# Varying an antibody Fv against human COA8

The target is human cytochrome c oxidase assembly factor 8 (COA8).

Target sequence: APERGAERRDTAPSGVSRFCPPRKSCHDWIGPPDKYSNLRPVHFYIPENESPLEQKLRKLRQETQEWNQQFWANQNLTFSKEKEEFIHSRLKTKGLGLRTESGQKATLNAEEMADFYKEFLSKNFQKHMYYNRDWYKRNFAITFFMGKVALERIWNKLKQKQKKRSN

Starting heavy chain (HC) and light chain (LC), each numbered sequentially: VH: EVQLVESGGGLVQPGRSLRLSCAASGFTFESYAMNWVRQAPGKGLEWVSGISWNSGDISYADSVQGRFTISRDNGKNSLYLQMNSLRAEDTALYFCAKDSQYMLGSGHFDVWGQGTMVTVSS VL: QSELTQPRSVSGSPGQSVTISCTGSSSNIGYGHMVHWYQQHPGKAPKLLISGNSERPSGVPDRFSGSKSGNTASLTISGLQAEDEADYYCQSYDFSLMGWVFGTGTDVTVL

Nothing here is measured in a laboratory: every structure is predicted, and each effect is judged from the computed interface.

## Step 1: HC 102 and LC 98

The changes are Y to F at HC position 102 and M to Q at LC position 98. HC Y102, in CDR-H3, lies against target K56, K59 and L60, with a backbone hydrogen bond to target E63. LC M98, in CDR-L3, rests on target R133.

Note on this pair: predicted binding goes up, and the variant becomes the template, the design that later changes build on. HC F102 keeps the old contacts and also packs against target E63. LC Q98 meets target Y130 and hydrogen-bonds to R133. An amide plausibly suits arginine better than methionine does, but either change could be responsible.

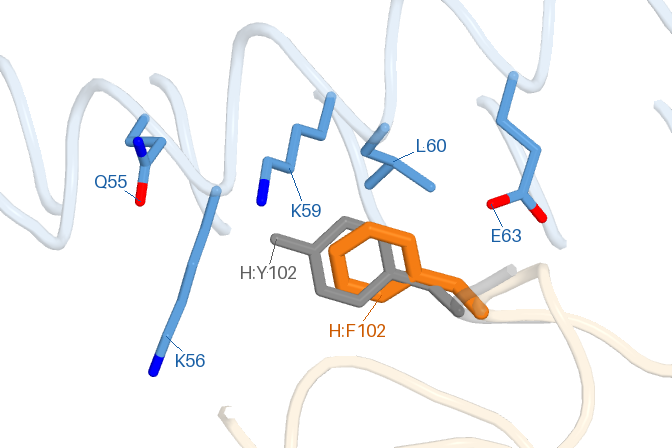
Y to F at HC position 102, with the old side chain gray, the new one orange, and target Q55, K56, K59, L60 and E63 blue. In every panel, a dashed line is a polar contact in that particular model; the text follows the consensus of the predictions, so the two can differ.

## Step 2: HC 31

The change is S to N at HC position 31, in CDR-H1, where serine only grazes target K56.

In this mutant, modelled binding is diminished, so the template stays. HC N31 hydrogen-bonds to target K56, but HC E30 loses its salt bridge to that lysine, and HC F102 loses its contact with target K59 and its backbone bond to E63. The new bond seems to cost more than it returns.

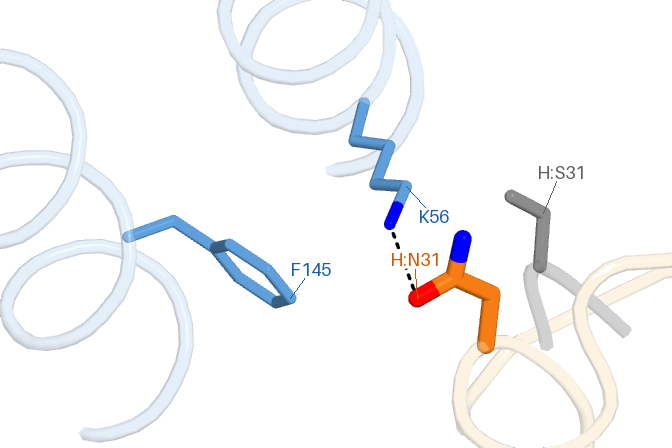
S to N at HC position 31, with target K56 and F145.

## Step 3: HC 31

Next comes S to V at HC position 31, replacing the same serine at the edge of target K56.

Binding under this change is predicted to be impaired, and serine remains. Valine makes no closer contact, and the antibody shifts on the target. HC Y32 and HC Q101 now engage target K56, while the HC E30 salt bridge disappears. A nonpolar side chain probably offers little to the lysine's charged tip.

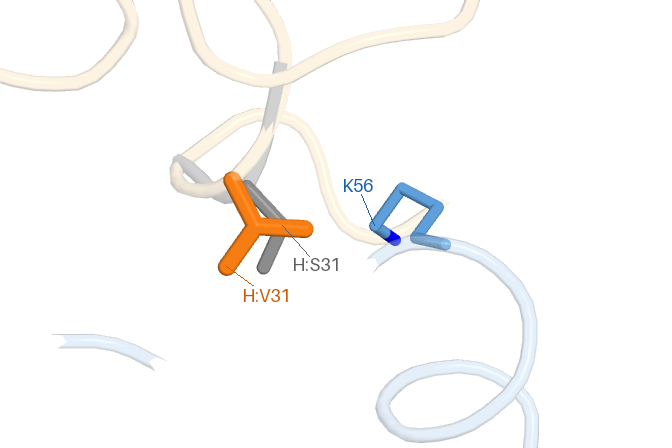
S to V at HC position 31 near target K56, with the old binder overlaid on the new pose.

## Step 4: LC 98

The change is Q to S at LC position 98. The glutamine sits against target Y130 and hydrogen-bonds to R133.

Note on this change: computed binding goes down sharply, and the template keeps glutamine. The antibody cannot be placed reliably, so there are no new contacts to read. Serine is also polar, but it may be too short to reach either partner.

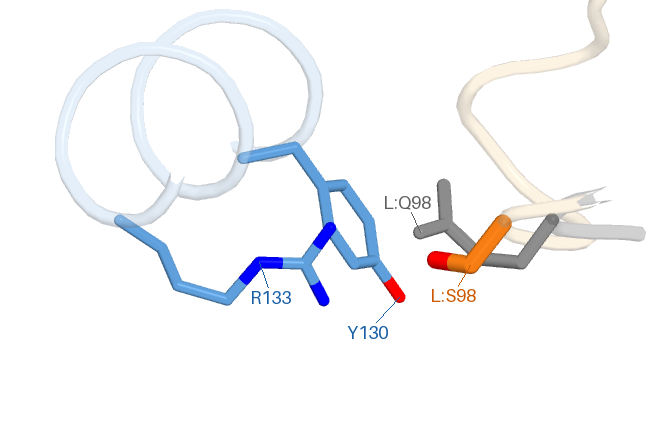
Q to S at LC position 98, with target Y130 and R133.

## Step 5: HC 53 and HC 102

This step pairs W to F at HC position 53 with F to Y at HC position 102. HC W53, in CDR-H2, leans on target F145, while HC F102 covers target K56, K59, L60 and E63.

The double mutant's predicted binding is greatly diminished, and neither change is kept. No trustworthy arrangement emerges. The smaller ring at HC 53 may cover target F145 poorly, and the restored hydroxyl at HC 102 may hinder packing, but these effects cannot be separated.

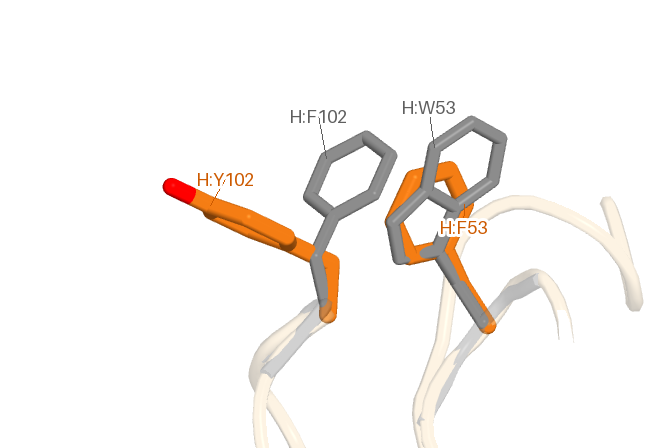
W to F at HC position 53 and F to Y at HC position 102, with the old binder overlaid on the new pose.

## Step 6: HC 101

The change is Q to V at HC position 101, a CDR-H3 residue that touches target E63.

Expected binding under this change is preserved, and the template stands. Valine touches target E63 too, which suggests that this packing needs no amide. Elsewhere, a backbone hydrogen bond to target N74 passes from LC Y31 to LC G32.

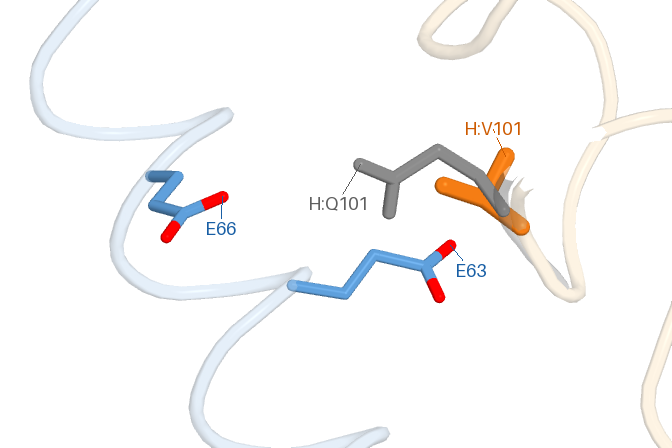
Q to V at HC position 101, with target E63 and E66.

## Step 7: HC 31

The change is S to D at HC position 31, where the template's serine still only brushes target K56.

Note on aspartate: modelled binding goes up, making this the new template. HC D31 forms a salt bridge with target K56, and HC E30 keeps its own. Farther away, HC Q101 gains a hydrogen bond to target E66, and HC S106 reaches target W67. Charge is the likely difference: neutral asparagine and valine both lose the neighboring bridge, whereas aspartate adds to it.

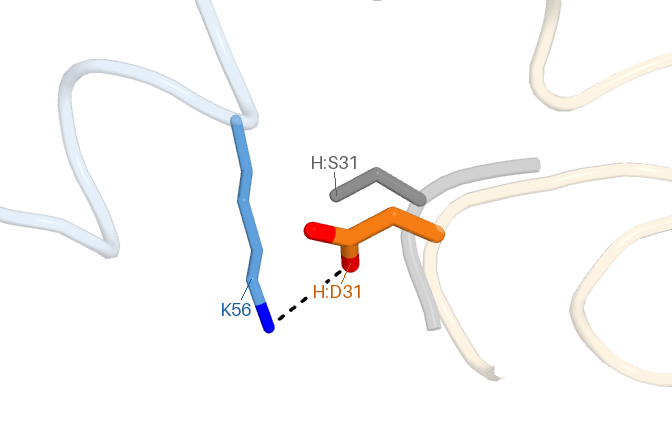
S to D at HC position 31, with target K56.

## Step 8: HC 57, HC 106 and LC 31

The changes are D to R at HC position 57, S to Y at HC position 106 and Y to M at LC position 31. HC D57, in CDR-H2, forms a salt bridge with target K137 but lies near the like-charged D134. HC S106, in CDR-H3, touches target W67 and hydrogen-bonds to R138. LC Y31, in CDR-L1, contacts target L77 and bonds to N74 through its backbone.

This mutant's computed binding is severely diminished, and all three changes are dropped. The modelled placement is too uncertain to interpret. Arginine could relieve repulsion from target D134, but it would forfeit the bridge to K137 and might repel that lysine. The other changes may also contribute.

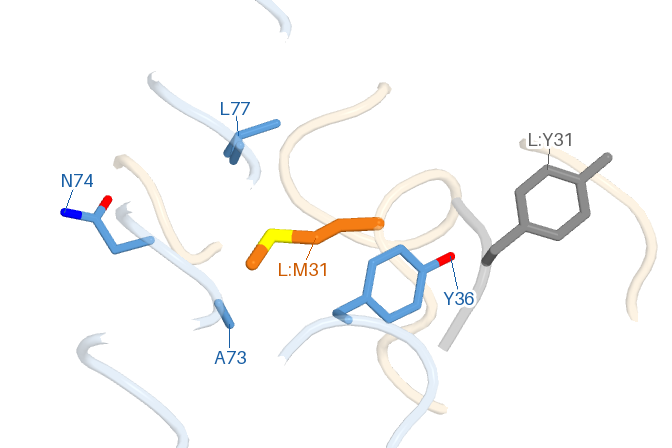
Y to M at LC position 31, with target Y36, A73, N74 and L77 and the old binder overlaid on the new pose.

## Step 9: LC 33 and LC 98

This step combines H to S at LC position 33 with Q to F at LC position 98. LC H33, in CDR-L1, skims target N74, and LC Q98 engages target Y130 and R133.

Predicted binding under this pair is impaired, leaving the template as it is. LC S33 hardly reaches target Q70. LC F98 still meets target Y130 but loses the hydrogen bond to R133, and some HC contacts go too. Together with step 4, this suggests that LC 98 needs both reach and polarity, although the LC 33 change clouds the comparison.

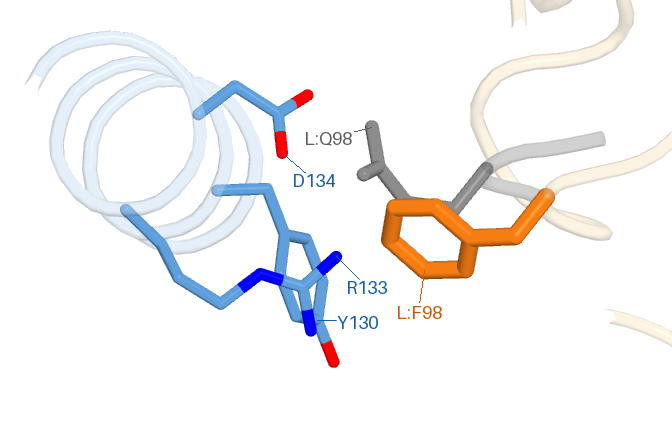
Q to F at LC position 98, with target Y130, R133 and D134.

## Step 10: HC 101, HC 103 and LC 95

The changes are Q to R at HC position 101, M to F at HC position 103 and F to W at LC position 95. HC Q101 touches target E63 and hydrogen-bonds to E66. HC M103 lies on target K137 and R138, with a backbone bond to E63. LC F95, in CDR-L3, contacts target F71 and K127.

Note on this trio: expected binding goes up, and all three enter the template. HC R101 forms a salt bridge with target E66, HC F103 keeps the methionine's partners, and LC W95 spans target K127 and Y130. LC Y31 also gains a hydrogen bond to target Q75. Charge pairing and broader aromatic surfaces may both help, but this step cannot divide the credit.

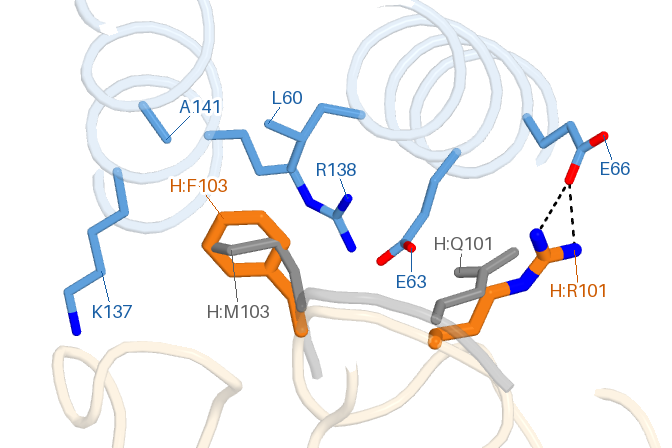
Q to R at HC position 101 and M to F at HC position 103, with target L60, E63, E66, K137, R138 and A141.

## Step 11: LC 95

The change is W to F at LC position 95, where tryptophan lies across target K127 and Y130.

In this mutant, predicted binding is diminished, so tryptophan stays. LC F95 contacts target Q70, F71 and K127 but misses Y130. The HC E30 salt bridge and the bond from LC Y31 to target Q75 also vanish. This lone reversal shows that tryptophan contributes in this template, perhaps by fitting the patch around target K127 better.

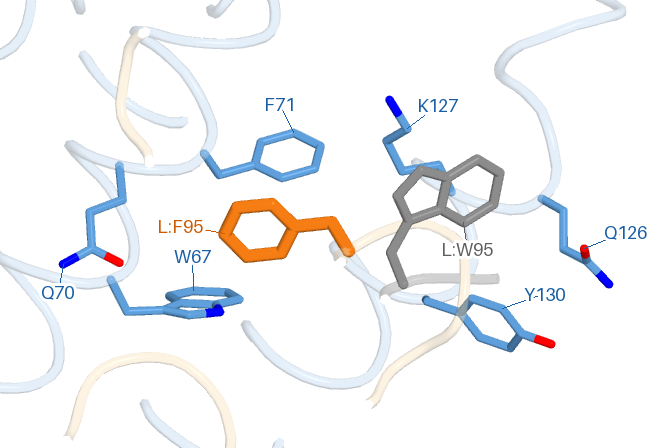
W to F at LC position 95, with target W67, Q70, F71, Q126, K127 and Y130.

## Step 12: LC 95

Now the change is W to D at LC position 95, again removing the ring from target K127 and Y130.

Modelled binding under this change is preserved, and the template keeps tryptophan. LC D95 gives up the packing but forms a salt bridge with target K127. A large ring is therefore not essential: charge pairing apparently compensates for its loss in a way that phenylalanine cannot.

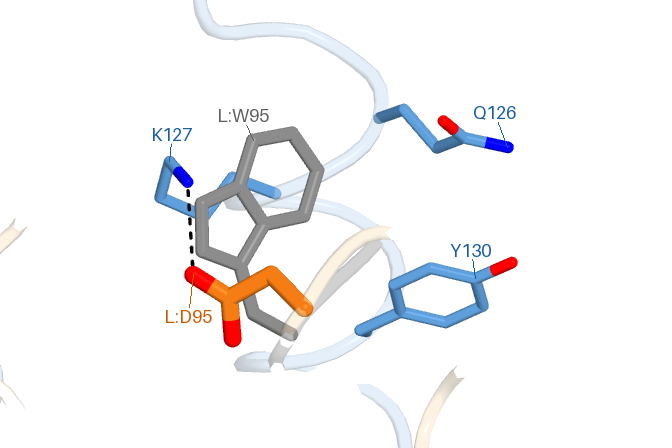
W to D at LC position 95, with target Q126, K127 and Y130.

## Step 13: HC 53, HC 101 and HC 103

The changes are W to V at HC position 53, R to Q at HC position 101 and F to M at HC position 103. HC W53 rests on target F145, HC R101 pairs with target E66, and HC F103 lies against target K137 and R138.

Note on these changes: computed binding goes down steeply, and none is carried forward. The antibody repositions. HC V53 still touches target F145, and HC M103 adds target L60 and A141, but HC Q101 moves to target K56 and L60. The salt bridges to target E66 and K56 are lost, which may explain the drop, though no single change can be blamed.

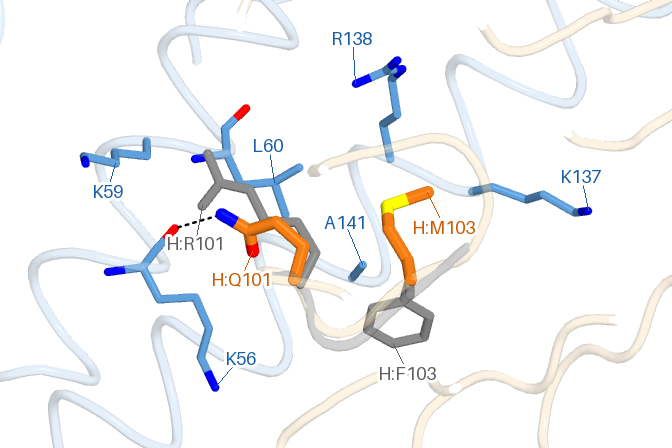
R to Q at HC position 101 and F to M at HC position 103, with target K56, K59, L60, K137, R138 and A141 and the old binder overlaid on the new pose.

## Step 14: HC 56, HC 106 and LC 32

The changes are G to D at HC position 56, S to Y at HC position 106 and G to T at LC position 32. The HC G56 backbone hydrogen-bonds to target K137. HC S106 only brushes target E63 and R138, as LC G32 does target Q70 and N74.

This mutant's expected binding is preserved, and the template is unchanged. HC D56 keeps the backbone bond, HC Y106 meets target W67, and LC T32 rests on target N74. The contacts do not explain why the added packing brings no gain.

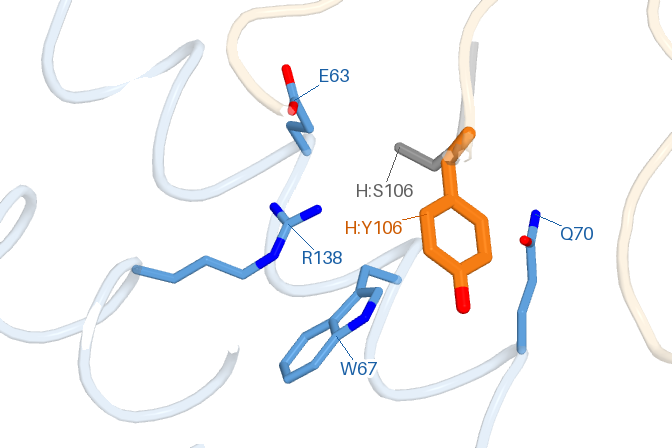
S to Y at HC position 106, with target E63, W67, Q70 and R138.

## The best design and what COA8 favors

The template from step 10 ranks highest, with a confidently modelled interface and far better predicted binding than the start. It carries HC D31, R101, F102 and F103, along with LC W95 and Q98.

Final sequence: VH: EVQLVESGGGLVQPGRSLRLSCAASGFTFEDYAMNWVRQAPGKGLEWVSGISWNSGDISYADSVQGRFTISRDNGKNSLYLQMNSLRAEDTALYFCAKDSRFFLGSGHFDVWGQGTMVTVSS VL: QSELTQPRSVSGSPGQSVTISCTGSSSNIGYGHMVHWYQQHPGKAPKLLISGNSERPSGVPDRFSGSKSGNTASLTISGLQAEDEADYYCQSYDWSLQGWVFGTGTDVTVL

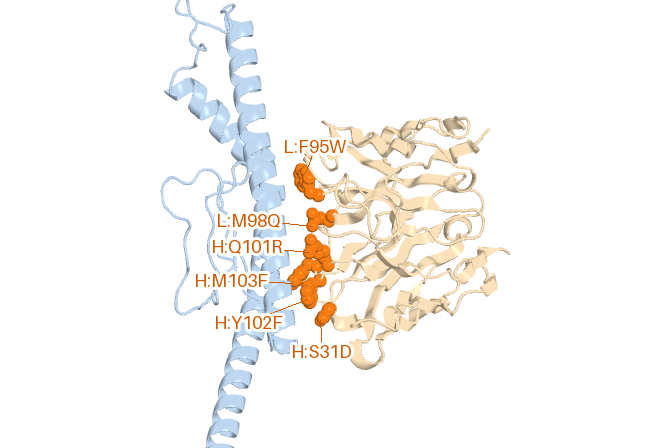
The whole final complex, with the target pale blue, the binder pale orange, and side chains that differ from the start as orange spheres.

The predictions favor matching the charges on COA8's helices: acidic HC E30 and D31 for target K56, acidic HC D57 for target K137, and basic HC R101 for target E66. Aromatic rings supply the packing, with HC W53 on target F145, HC F102 around target L60, and HC F103 on target K137 and R138. Those rings, HC D57 and HC R101 are tested only in combinations, so their individual value is less certain.

On the light chain, the predictions favor a long polar side chain at LC 98 for target Y130 and R133, and either tryptophan or aspartate at LC 95 for target K127, with LC Y31 kept beside target N74 and Q75. They disfavor asparagine or valine at HC 31, serine at LC 98, phenylalanine at LC 95, and combinations that shrink HC W53 or reverse the charge at HC 57.